# Side-chain substitutions in a minibinder for a MazG-related protein

The target is a MazG-related protein from Bacteria candidate phyla: MNKQAPREALQWITDILLQHKIPFQITGGLAGIVYGSGRSLNDIDIDVPEDRMQEIVSDVKKYIEFGPERYKDENWDLMVLTLNYKGQSIDLGGTDTTKTFDKNHKQWFLAPCNLSSAQIHDVLGTPLPVVHPKDYIIYKRSLNRTIHGEAIDQIDAVAAENFLRSQ

The starting minibinder is: MSKRAELLLIFLANIEDLEDKVEQVKGFMSLVDKEEALEILEAIIEALSKTPSEENEKLIEEIRKIYEKIKSQ

In silico complex, binder last:
């Protein structure tokens, strides 16, 4: 795997967010890697305020694959802006109106992100705000997906639980 | 001001509690070398000094403690 391409994409998007003074946090599989999941990186997932997404459209326009637009599937109902930067997928997800489907309770919950709770961690060599491990555990256990026979969200939740214990 | 200093400033502005701000500054400083840490902290103090408030004065006071501790290492 080419670790340089994810680092370049991460730096590119976070520089744009910084230029616009948009608060954000790293989440998803990349946050799991930060907490020690051992899984390979696929998408770079970043939480941003959905009402700020339009501000960066002109800066990212040629890399947009979808949005900014409301998106719903069996797991999420949220504003997204999906980018592909030189082969690296980047998903910007809204913080305030996001709903997730809780597989344990079999119902939808409003699940806003609390960016003020984010923690600074090393993300691919750069200090960046990352979703708080307590919030991440709740999110991952609720999402509880199995992909290709692998309980990916459970693996991520366990990594964050172990991270908290080692603090 | 460097990009890392600017990032930390934006992140701190999104935090309300002083103790939480201080904890995140310490966390950030643990991820950079001594020379870079001192440069970032100087930039943050300078930026906060330009917008004086009771809150910013308290934060500057705490950041100076972190600065002096790192400098003495």
């Amino acid at each position: 795997m080419n670790k340089q391409a994810p680092r370049e994409a991460l730096q590119w998007i976070t520089d744009i967010l910084l230029q616009h003074k948009i608060p954000f946090q790293i989440t998803g599989g990349l946050a799991g890697i930060v907490y020690g999941s051992g899984r390979s990186l696929n998408d770079i997932d970043i939480d941003v305020p959905e009402d700020r997404m339009q501000e960066i459209v002109s800066d990212v326009k040629k890399y947009i694959e979808f949005g900014p637009e409301r998106y719903k599937d069996e797991n999420w109902d949220l504003m997204v802006l999906t980018l592909n930067y030189k082969g690296q997928s980047i998903d910007l997800g809204g913080t305030d109106t996001t709903k997730t489907f809780d597989k344990n309770h079999k119902q939808w919950f409003l699940a806003p992100c609390n960016l003020s709770s984010a923690q600074i961690h090393d993300v691919l060599g750069t200090p960046l705000p990352v979703v708080h491990p307590k919030d991440y555990i709740i999110y991952k256990r609720s999402l509880n997906r199995t992909i290709h026979g692998e309980a990916i969200d459970q693996i991520d939740a366990v990594a964050a639980e172990n991270f908290l214990r080692s603090q | 001001m460097s990009k890392r200093a600017e990032l930390l400033l934006i992140f701190l502005a999104n935090i309300e509690d002083l103790e939480d701000k201080v904890e995140q500054v310490k966390g950030f400083m643990s991820l950079v070398d001594k020379e870079e840490a001192l440069e970032i902290l100087e930039a943050i103090i300078e930026a906060l000094s330009k917008t004086p408030s009771e809150e910013n004065e308290k934060l500057i006071e705490e950041i100076r403690k972190i600065y002096e501790k790192i400098k003495s290492q």

All structures and effects on binding described here come from computer prediction, not from experiment.

1. What follows from the binder substitutions L7→Y and F28→V? The candidate ranks far worse than the template (the best design so far, here the starting one) and has no reliable docked structure. In the template, L7 on helix 1 lies against target L18, F24 and L128, while F28 on helix 2 covers target I120 and P127. Tyrosine may crowd the first patch, and valine may leave the second underfilled.

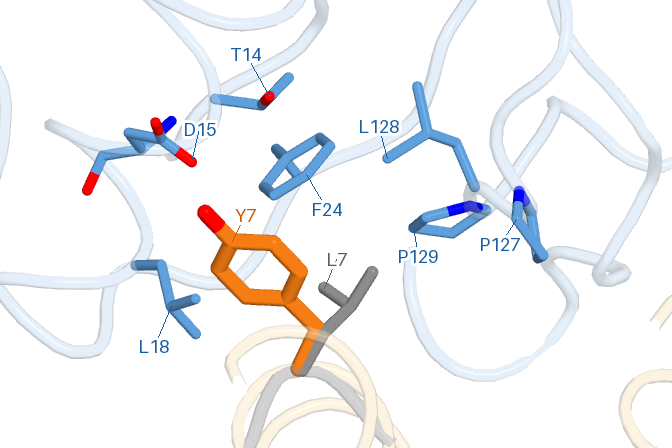
L7→Y is overlaid on the template's pose near target L18, F24 and L128, with the old side chain gray, the new one orange and target residues blue. Each close-up shows one of several predicted models, with close polar atoms joined by dashes; the text goes by what most predictions agree on, which may be fewer bonds.

2. How does a candidate with K3→V, I10→E and F28→Y fare? The set is predicted to be very harmful, and docking becomes uncertain. Valine cannot keep K3's salt bridge to target D15, glutamate brings a charge to where I10 meets target L18 and K21, and tyrosine adds a hydroxyl near a nonpolar surface. Any of these could be responsible.

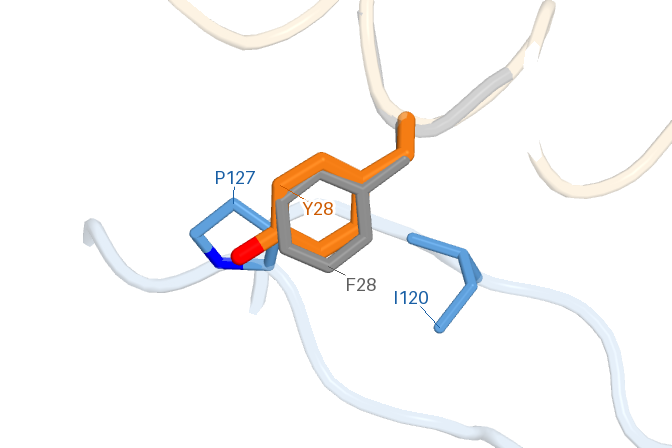
F28→Y is overlaid on the template's pose beside target I120 and P127.

3. What about K3→G with F28→L? Predicted affinity falls sharply, with no dependable binding mode. Glycine gives up the charge that pairs with target D15 and tends to loosen helices. Leucine stays hydrophobic but offers target I120 and P127 less surface than a ring does.

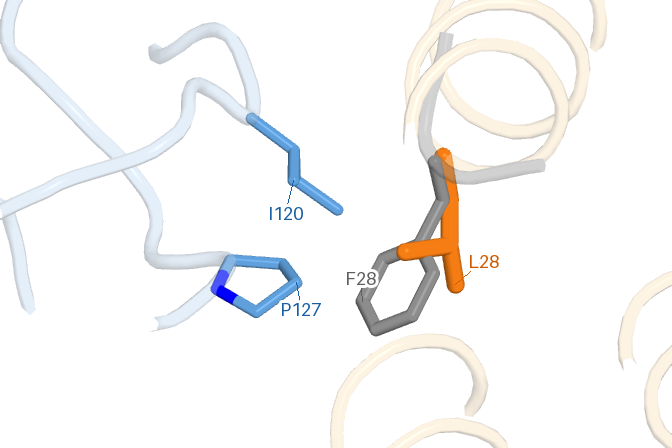
F28→L is shown with target I120 and P127.

4. What is the effect of L7→S, N14→V and L31→V? The combination is predicted to be strongly deleterious, and the binder finds no convincing placement. N14 only grazes the target, so the likelier costs are small, polar serine at target L18 and F24, and a shorter side chain where L31 reaches target H121, D122 and P127.

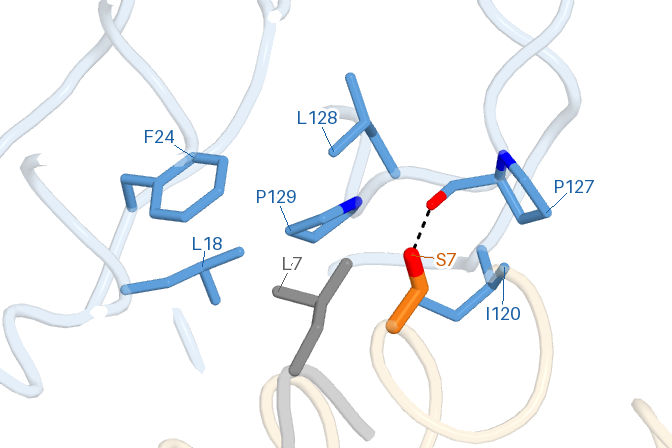
L7→S appears among target L18, F24 and L128.

5. Where do I10→L and E16→P leave the design? It ranks far better and becomes the template. L10 touches target L18 and K21 just as isoleucine did, and P16, in the loop after helix 1, brushes target S116 where glutamate had no lasting contact. Such small differences do not explain the gain. Leucine's preference for helices or proline's stiffening of the loop might, but neither is tested alone.

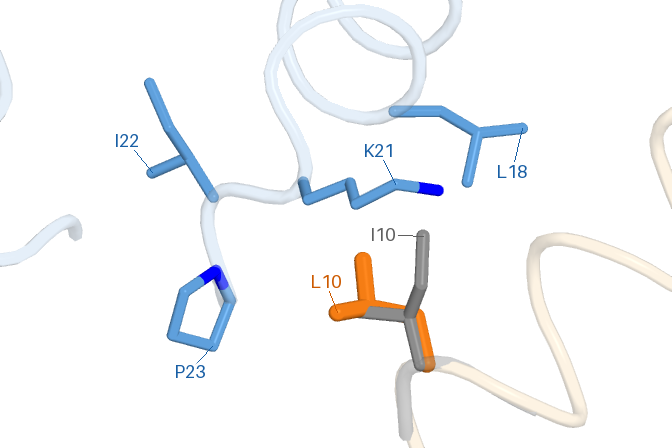
I10→L is shown beside target L18, K21, I22 and P23.

6. What happens with K3→R, F11→Y and F28→Q? The candidate ranks far worse, and the binder shifts position. R3 keeps the salt bridge to target D15, Y11 hydrogen-bonds to the backbone of target F24, and Q28 to that of target A118 and I120. However, position 11 leaves target Q119 and I120, position 28 leaves target P127, and helix 1 loses packing on target L18 and F24. The new polar bonds apparently do not repay the lost nonpolar fit.

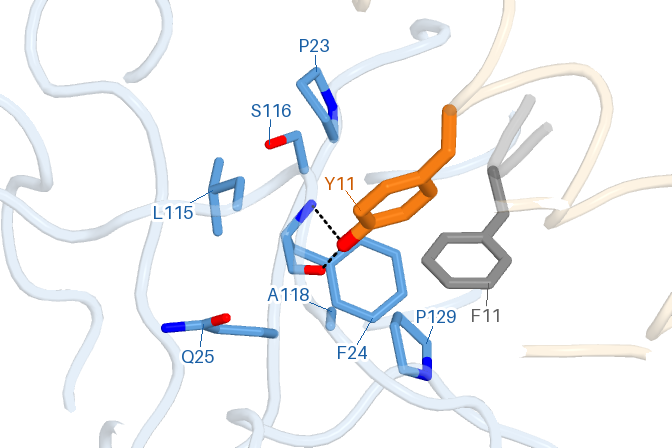
F11→Y is shown near target F24, L115, A118 and P129.

7. What does L31→P do on its own? It is predicted to be very harmful, leaving no trustworthy complex. L31 rests on target H121, D122 and P127. Proline has less reach and lacks the backbone NH a helix uses, so it probably both removes packing and distorts helix 2.

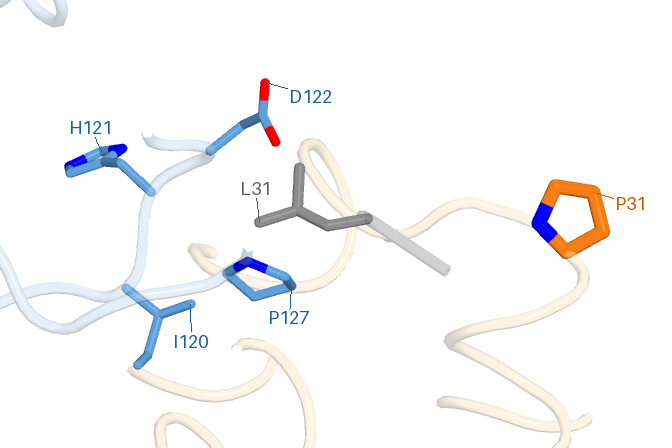
L31→P is overlaid on the template's pose near target H121, D122 and P127.

8. How do R4→E, F11→I and N14→V compare with the template? Predicted affinity falls. E4 loses arginine's packing on target P127 and its hydrogen bond to the backbone of target G125. I11 keeps target I120 and P129 but not A118 or Q119, and binder Q24 loses its bond to the backbone of target I120. V14 gains contact with target P23, which seemingly cannot offset those losses.

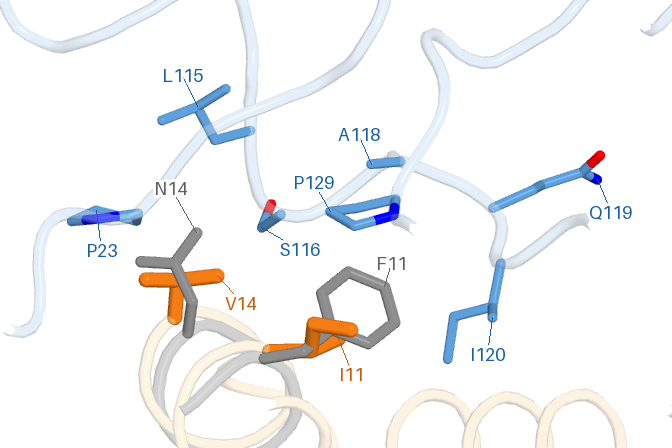
F11→I and N14→V are shown with target P23, A118, I120 and P129.

9. What comes of L7→Q, F28→Y and L31→K? The candidate ranks far worse and cannot be docked with confidence. All three add polar groups to side chains that cover largely nonpolar surface, from target L18 across to P127. Burying such groups without partners is costly, which may outweigh any attraction between K31 and target D122.

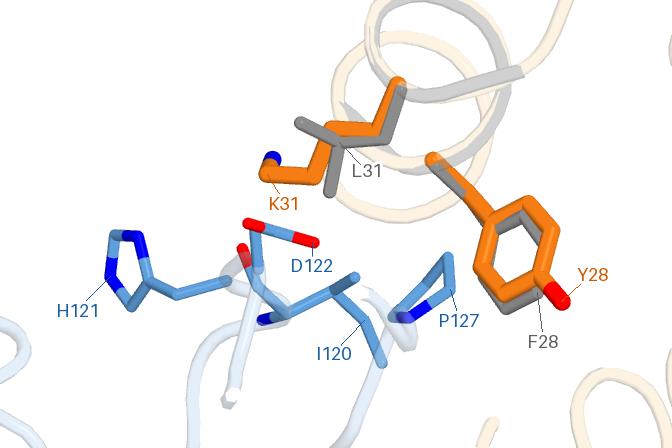
L31→K and F28→Y are overlaid on the template's pose near target I120, D122 and P127.

10. What does the single substitution N14→Q do? It is predicted to be beneficial and is carried forward. Asparagine, late in helix 1, only skims target P23, L115 and S116, whereas glutamine settles against P23. The extra methylene plausibly supplies the needed reach, and glutamine also suits a helix better.

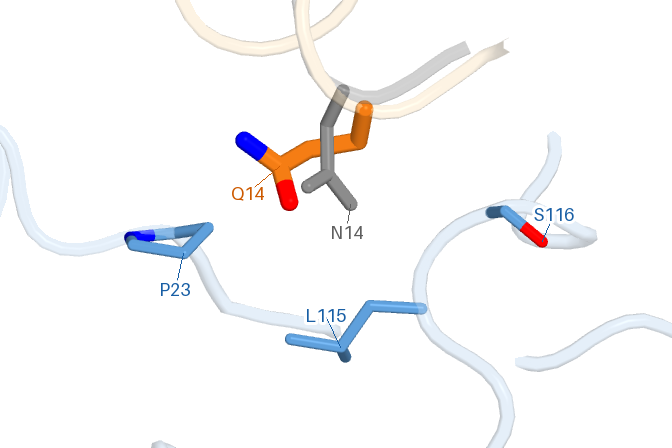
N14→Q is shown with target P23, L115 and S116.

11. How do R4→K, L10→N and F11→L turn out? Predicted affinity drops steeply, and no reliable pose emerges. Lysine keeps the charge beside target P127, but asparagine makes the contact with target L18 and K21 polar, and leucine removes the ring lying on target A118, Q119, I120 and P129. The last two seem likelier causes.

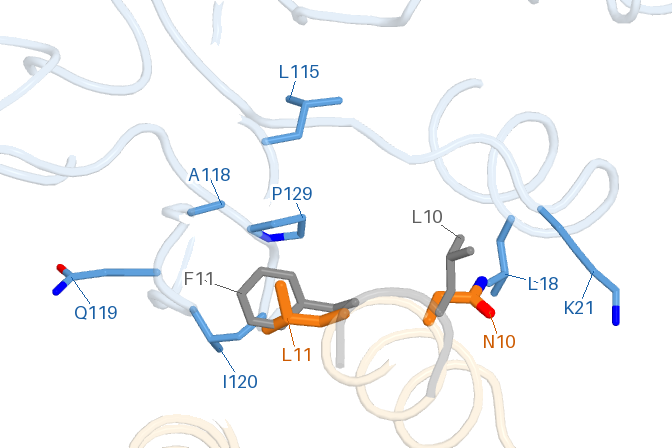
F11→L and L10→N are shown near target L18, K21, I120 and P129.

12. And L7→T, F11→Y and L31→V? These are predicted to be strongly deleterious, with the binder's placement left uncertain. Threonine and valine shorten the leucines facing target L18 and P127, respectively, while tyrosine lengthens the ring beside target A118. The fit may suffer at all three sites.

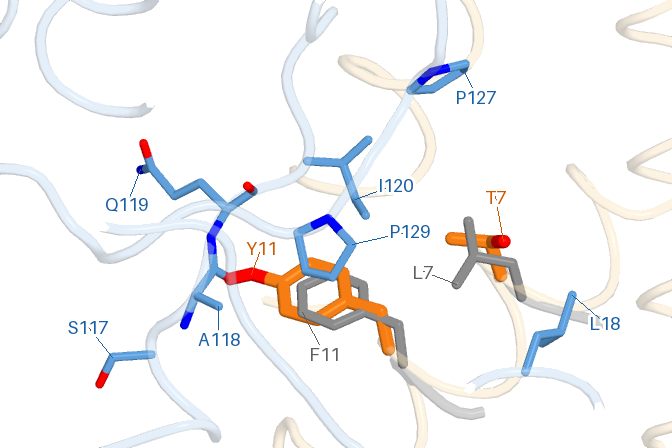
F11→Y and L7→T are shown near target L18, A118, I120 and P129.

13. What results from F11→Y, F28→W and L31→Y? The candidate ranks far worse and yields no credible complex. Each substitution enlarges a side chain already packed against the target strands bearing I120 and P127, so crowding is a reasonable guess.

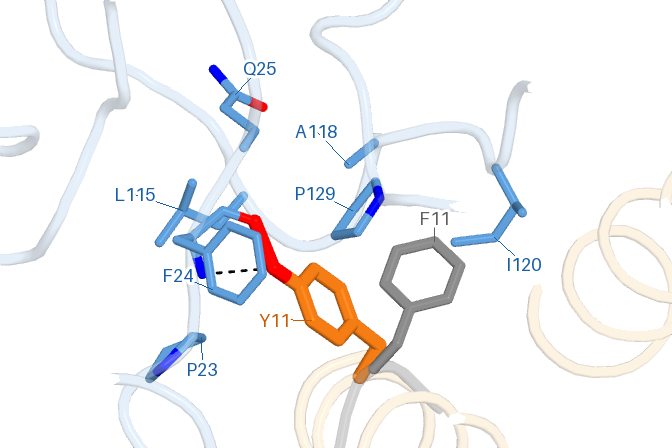
F11→Y is shown with target F24, A118, I120 and P129.

14. How does the design respond to R4→E, E6→V and F28→L? Predicted affinity falls a long way, although the binder still docks. E4 and V6 retain only glancing contact with target P127 and L18, respectively, and binder Q24 no longer packs on target Q119. L28 keeps target I120 and P127, perhaps less fully. Glutamate at position 4 may also be repelled by nearby target D122.

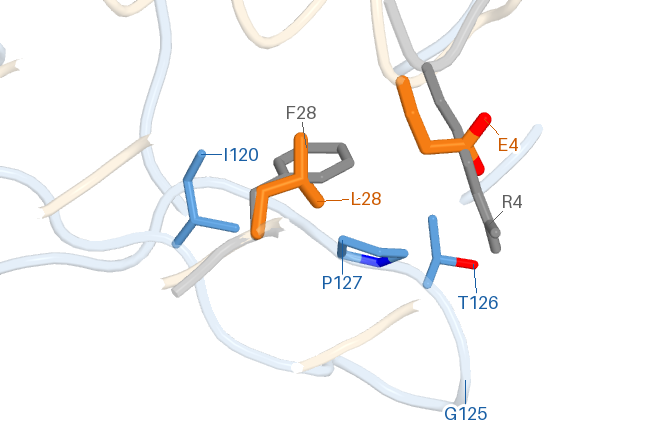
F28→L and R4→E are shown with target I120, G125 and P127.

15. What do L10→W, Q14→R and F28→L bring? Together they are predicted to be very harmful, and docking is unreliable. Tryptophan may be too bulky against target L18 and K21, and arginine adds a charge beside target P23. F28→L also occurs in other poorly ranked candidates, so the blame cannot be assigned.

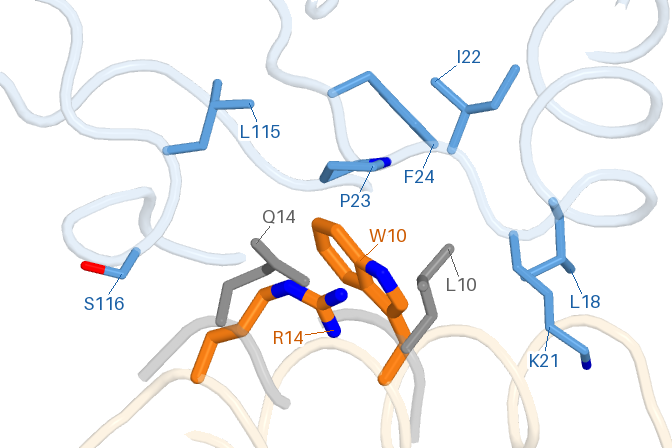
L10→W and Q14→R are shown near target L18, K21 and P23.

16. What is the outcome of F11→Q with I15→V? The candidate ranks far worse. V15, in the loop, grazes target S116 much as isoleucine did. Q11 gains a hydrogen bond to the backbone of target A118 but stops packing on A118, Q119 and P129, and binder Q24 loses its bond to the backbone of target I120. Losing the ring looks like the main cost.

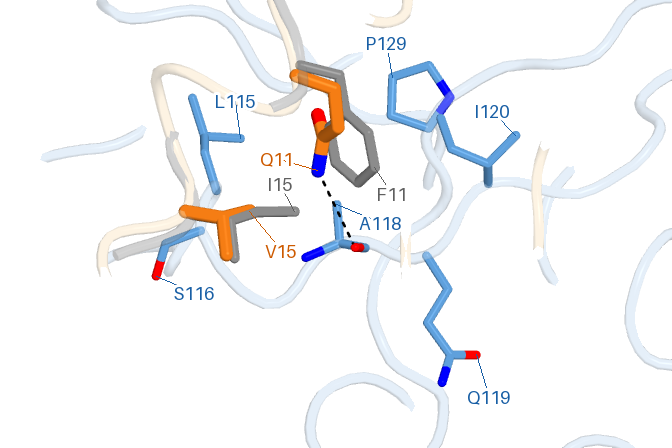
F11→Q and I15→V are shown with target S116, A118, I120 and P129.

17. What happens with E6→A, F11→H and G27→A? The set is predicted to be helpful, and this candidate becomes the template. H11 hydrogen-bonds to the backbone of target A118, as glutamine did, yet keeps a ring against A118, I120 and P129. A6 still touches target L18, and A27 just reaches target I120, where glycine had no steady contact. Binder R4, L7 and L10 also pick up target G125, L128 and P23, respectively. Both alanines may steady their helices, so histidine cannot take sole credit.

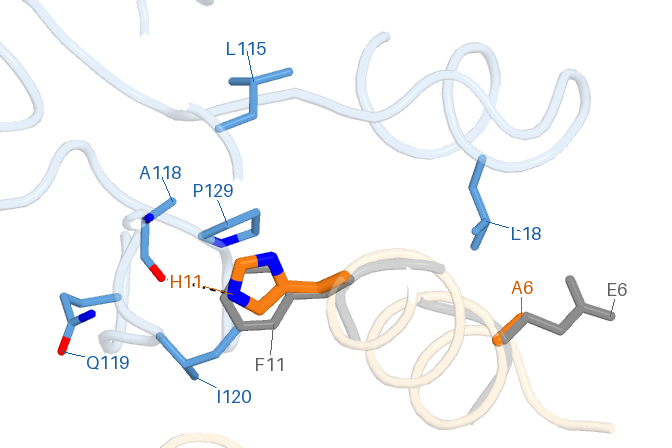
F11→H and E6→A are shown with target L18, A118, I120 and P129.

18. How do L7→V and Q14→T fare? They are predicted to be roughly neutral, and the template stays. V7 keeps target L18 and L128 but loses F24, and binder A6 slips off L18. Threonine at position 14 touches target S116 as well as P23, and binder K3 gains hydrogen bonds to target Q11 and T14. These gains and losses may cancel.

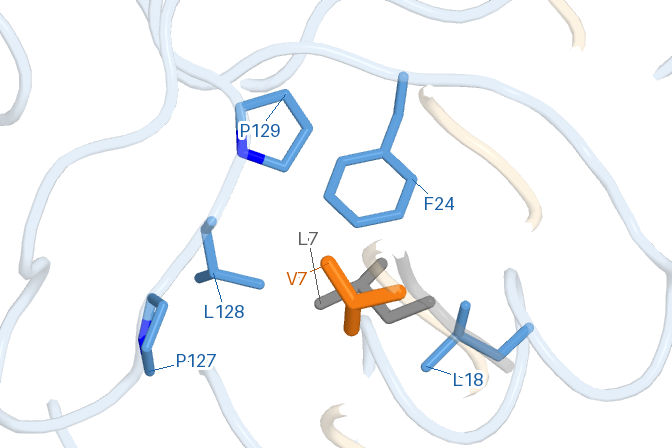
L7→V is shown with target L18, F24 and L128.

19. What does I15→Y do alone? Predicted affinity falls sharply. Where isoleucine hardly meets target S116, tyrosine packs on S116 and S117 and hydrogen-bonds to target Q119 and the backbone from S116 to A118. Meanwhile, binder H11 loses its bond to target A118 and its packing on P129, and binder L7 loses target L128. The large loop residue seems to gain contacts at the rim by disturbing the center.

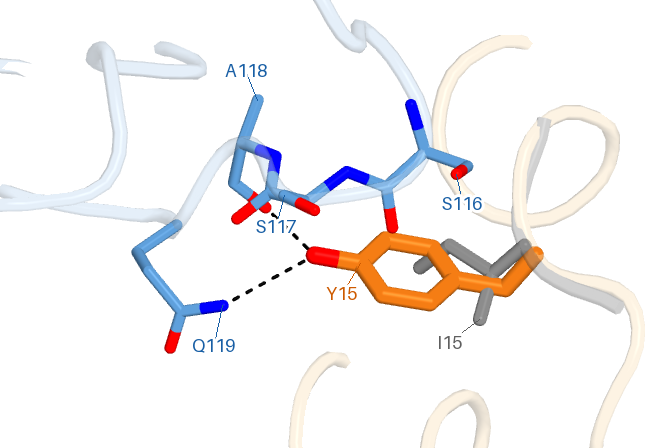
I15→Y is shown with target S116, S117, A118 and Q119.

The best design is candidate 17, which carries E6→A, I10→L, F11→H, N14→Q, E16→P and G27→A. It ranks far better than the start and has a confidently predicted interface.

Its sequence is: MSKRAALLLLHLAQIPDLEDKVEQVKAFMSLVDKEEALEILEAIIEALSKTPSEENEKLIEEIRKIYEKIKSQ

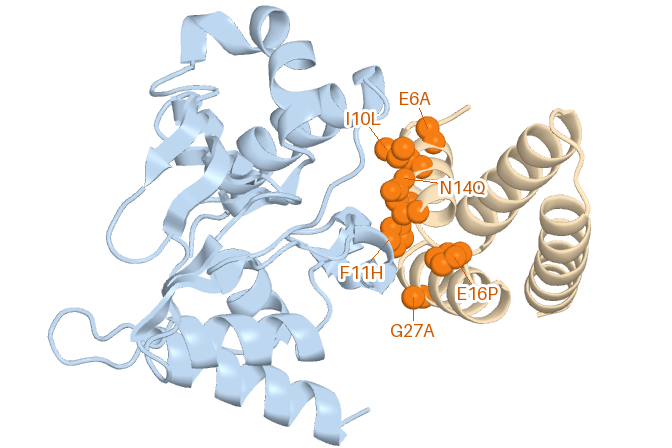
The final complex has the target in pale blue, the binder in pale orange and the side chains that differ from the start as orange spheres.

For this target, the predictions favor closely fitted nonpolar side chains with a few well-placed polar bonds. On binder helix 1, they favor leucine (or possibly valine) at position 7 against target L18 and L128, leucine at 10 against target L18, K21 and P23, and glutamine at 14 on P23. Position 11 does best with a compact ring over target I120 and P129, especially histidine, which also bonds to the backbone of A118. The best design keeps K3 paired with target D15 and R4 beside target G125 and P127, while alanine suffices at 6. On helix 2, it keeps Q24 bonded to target Q119 and the I120 backbone, F28 on target I120 and P127, and L31 on target H121, D122 and P127.

The clearest things to avoid, each tested alone, are proline at binder position 31 and tyrosine at 15. Less certainly, since they come only in combinations, the predictions disfavor glutamate at 4, polar side chains at 7 and 10, tyrosine or a side chain without a ring at 11, and every tested replacement of F28 or L31. Extra hydrogen bonds are not expected to help when they displace the central packing.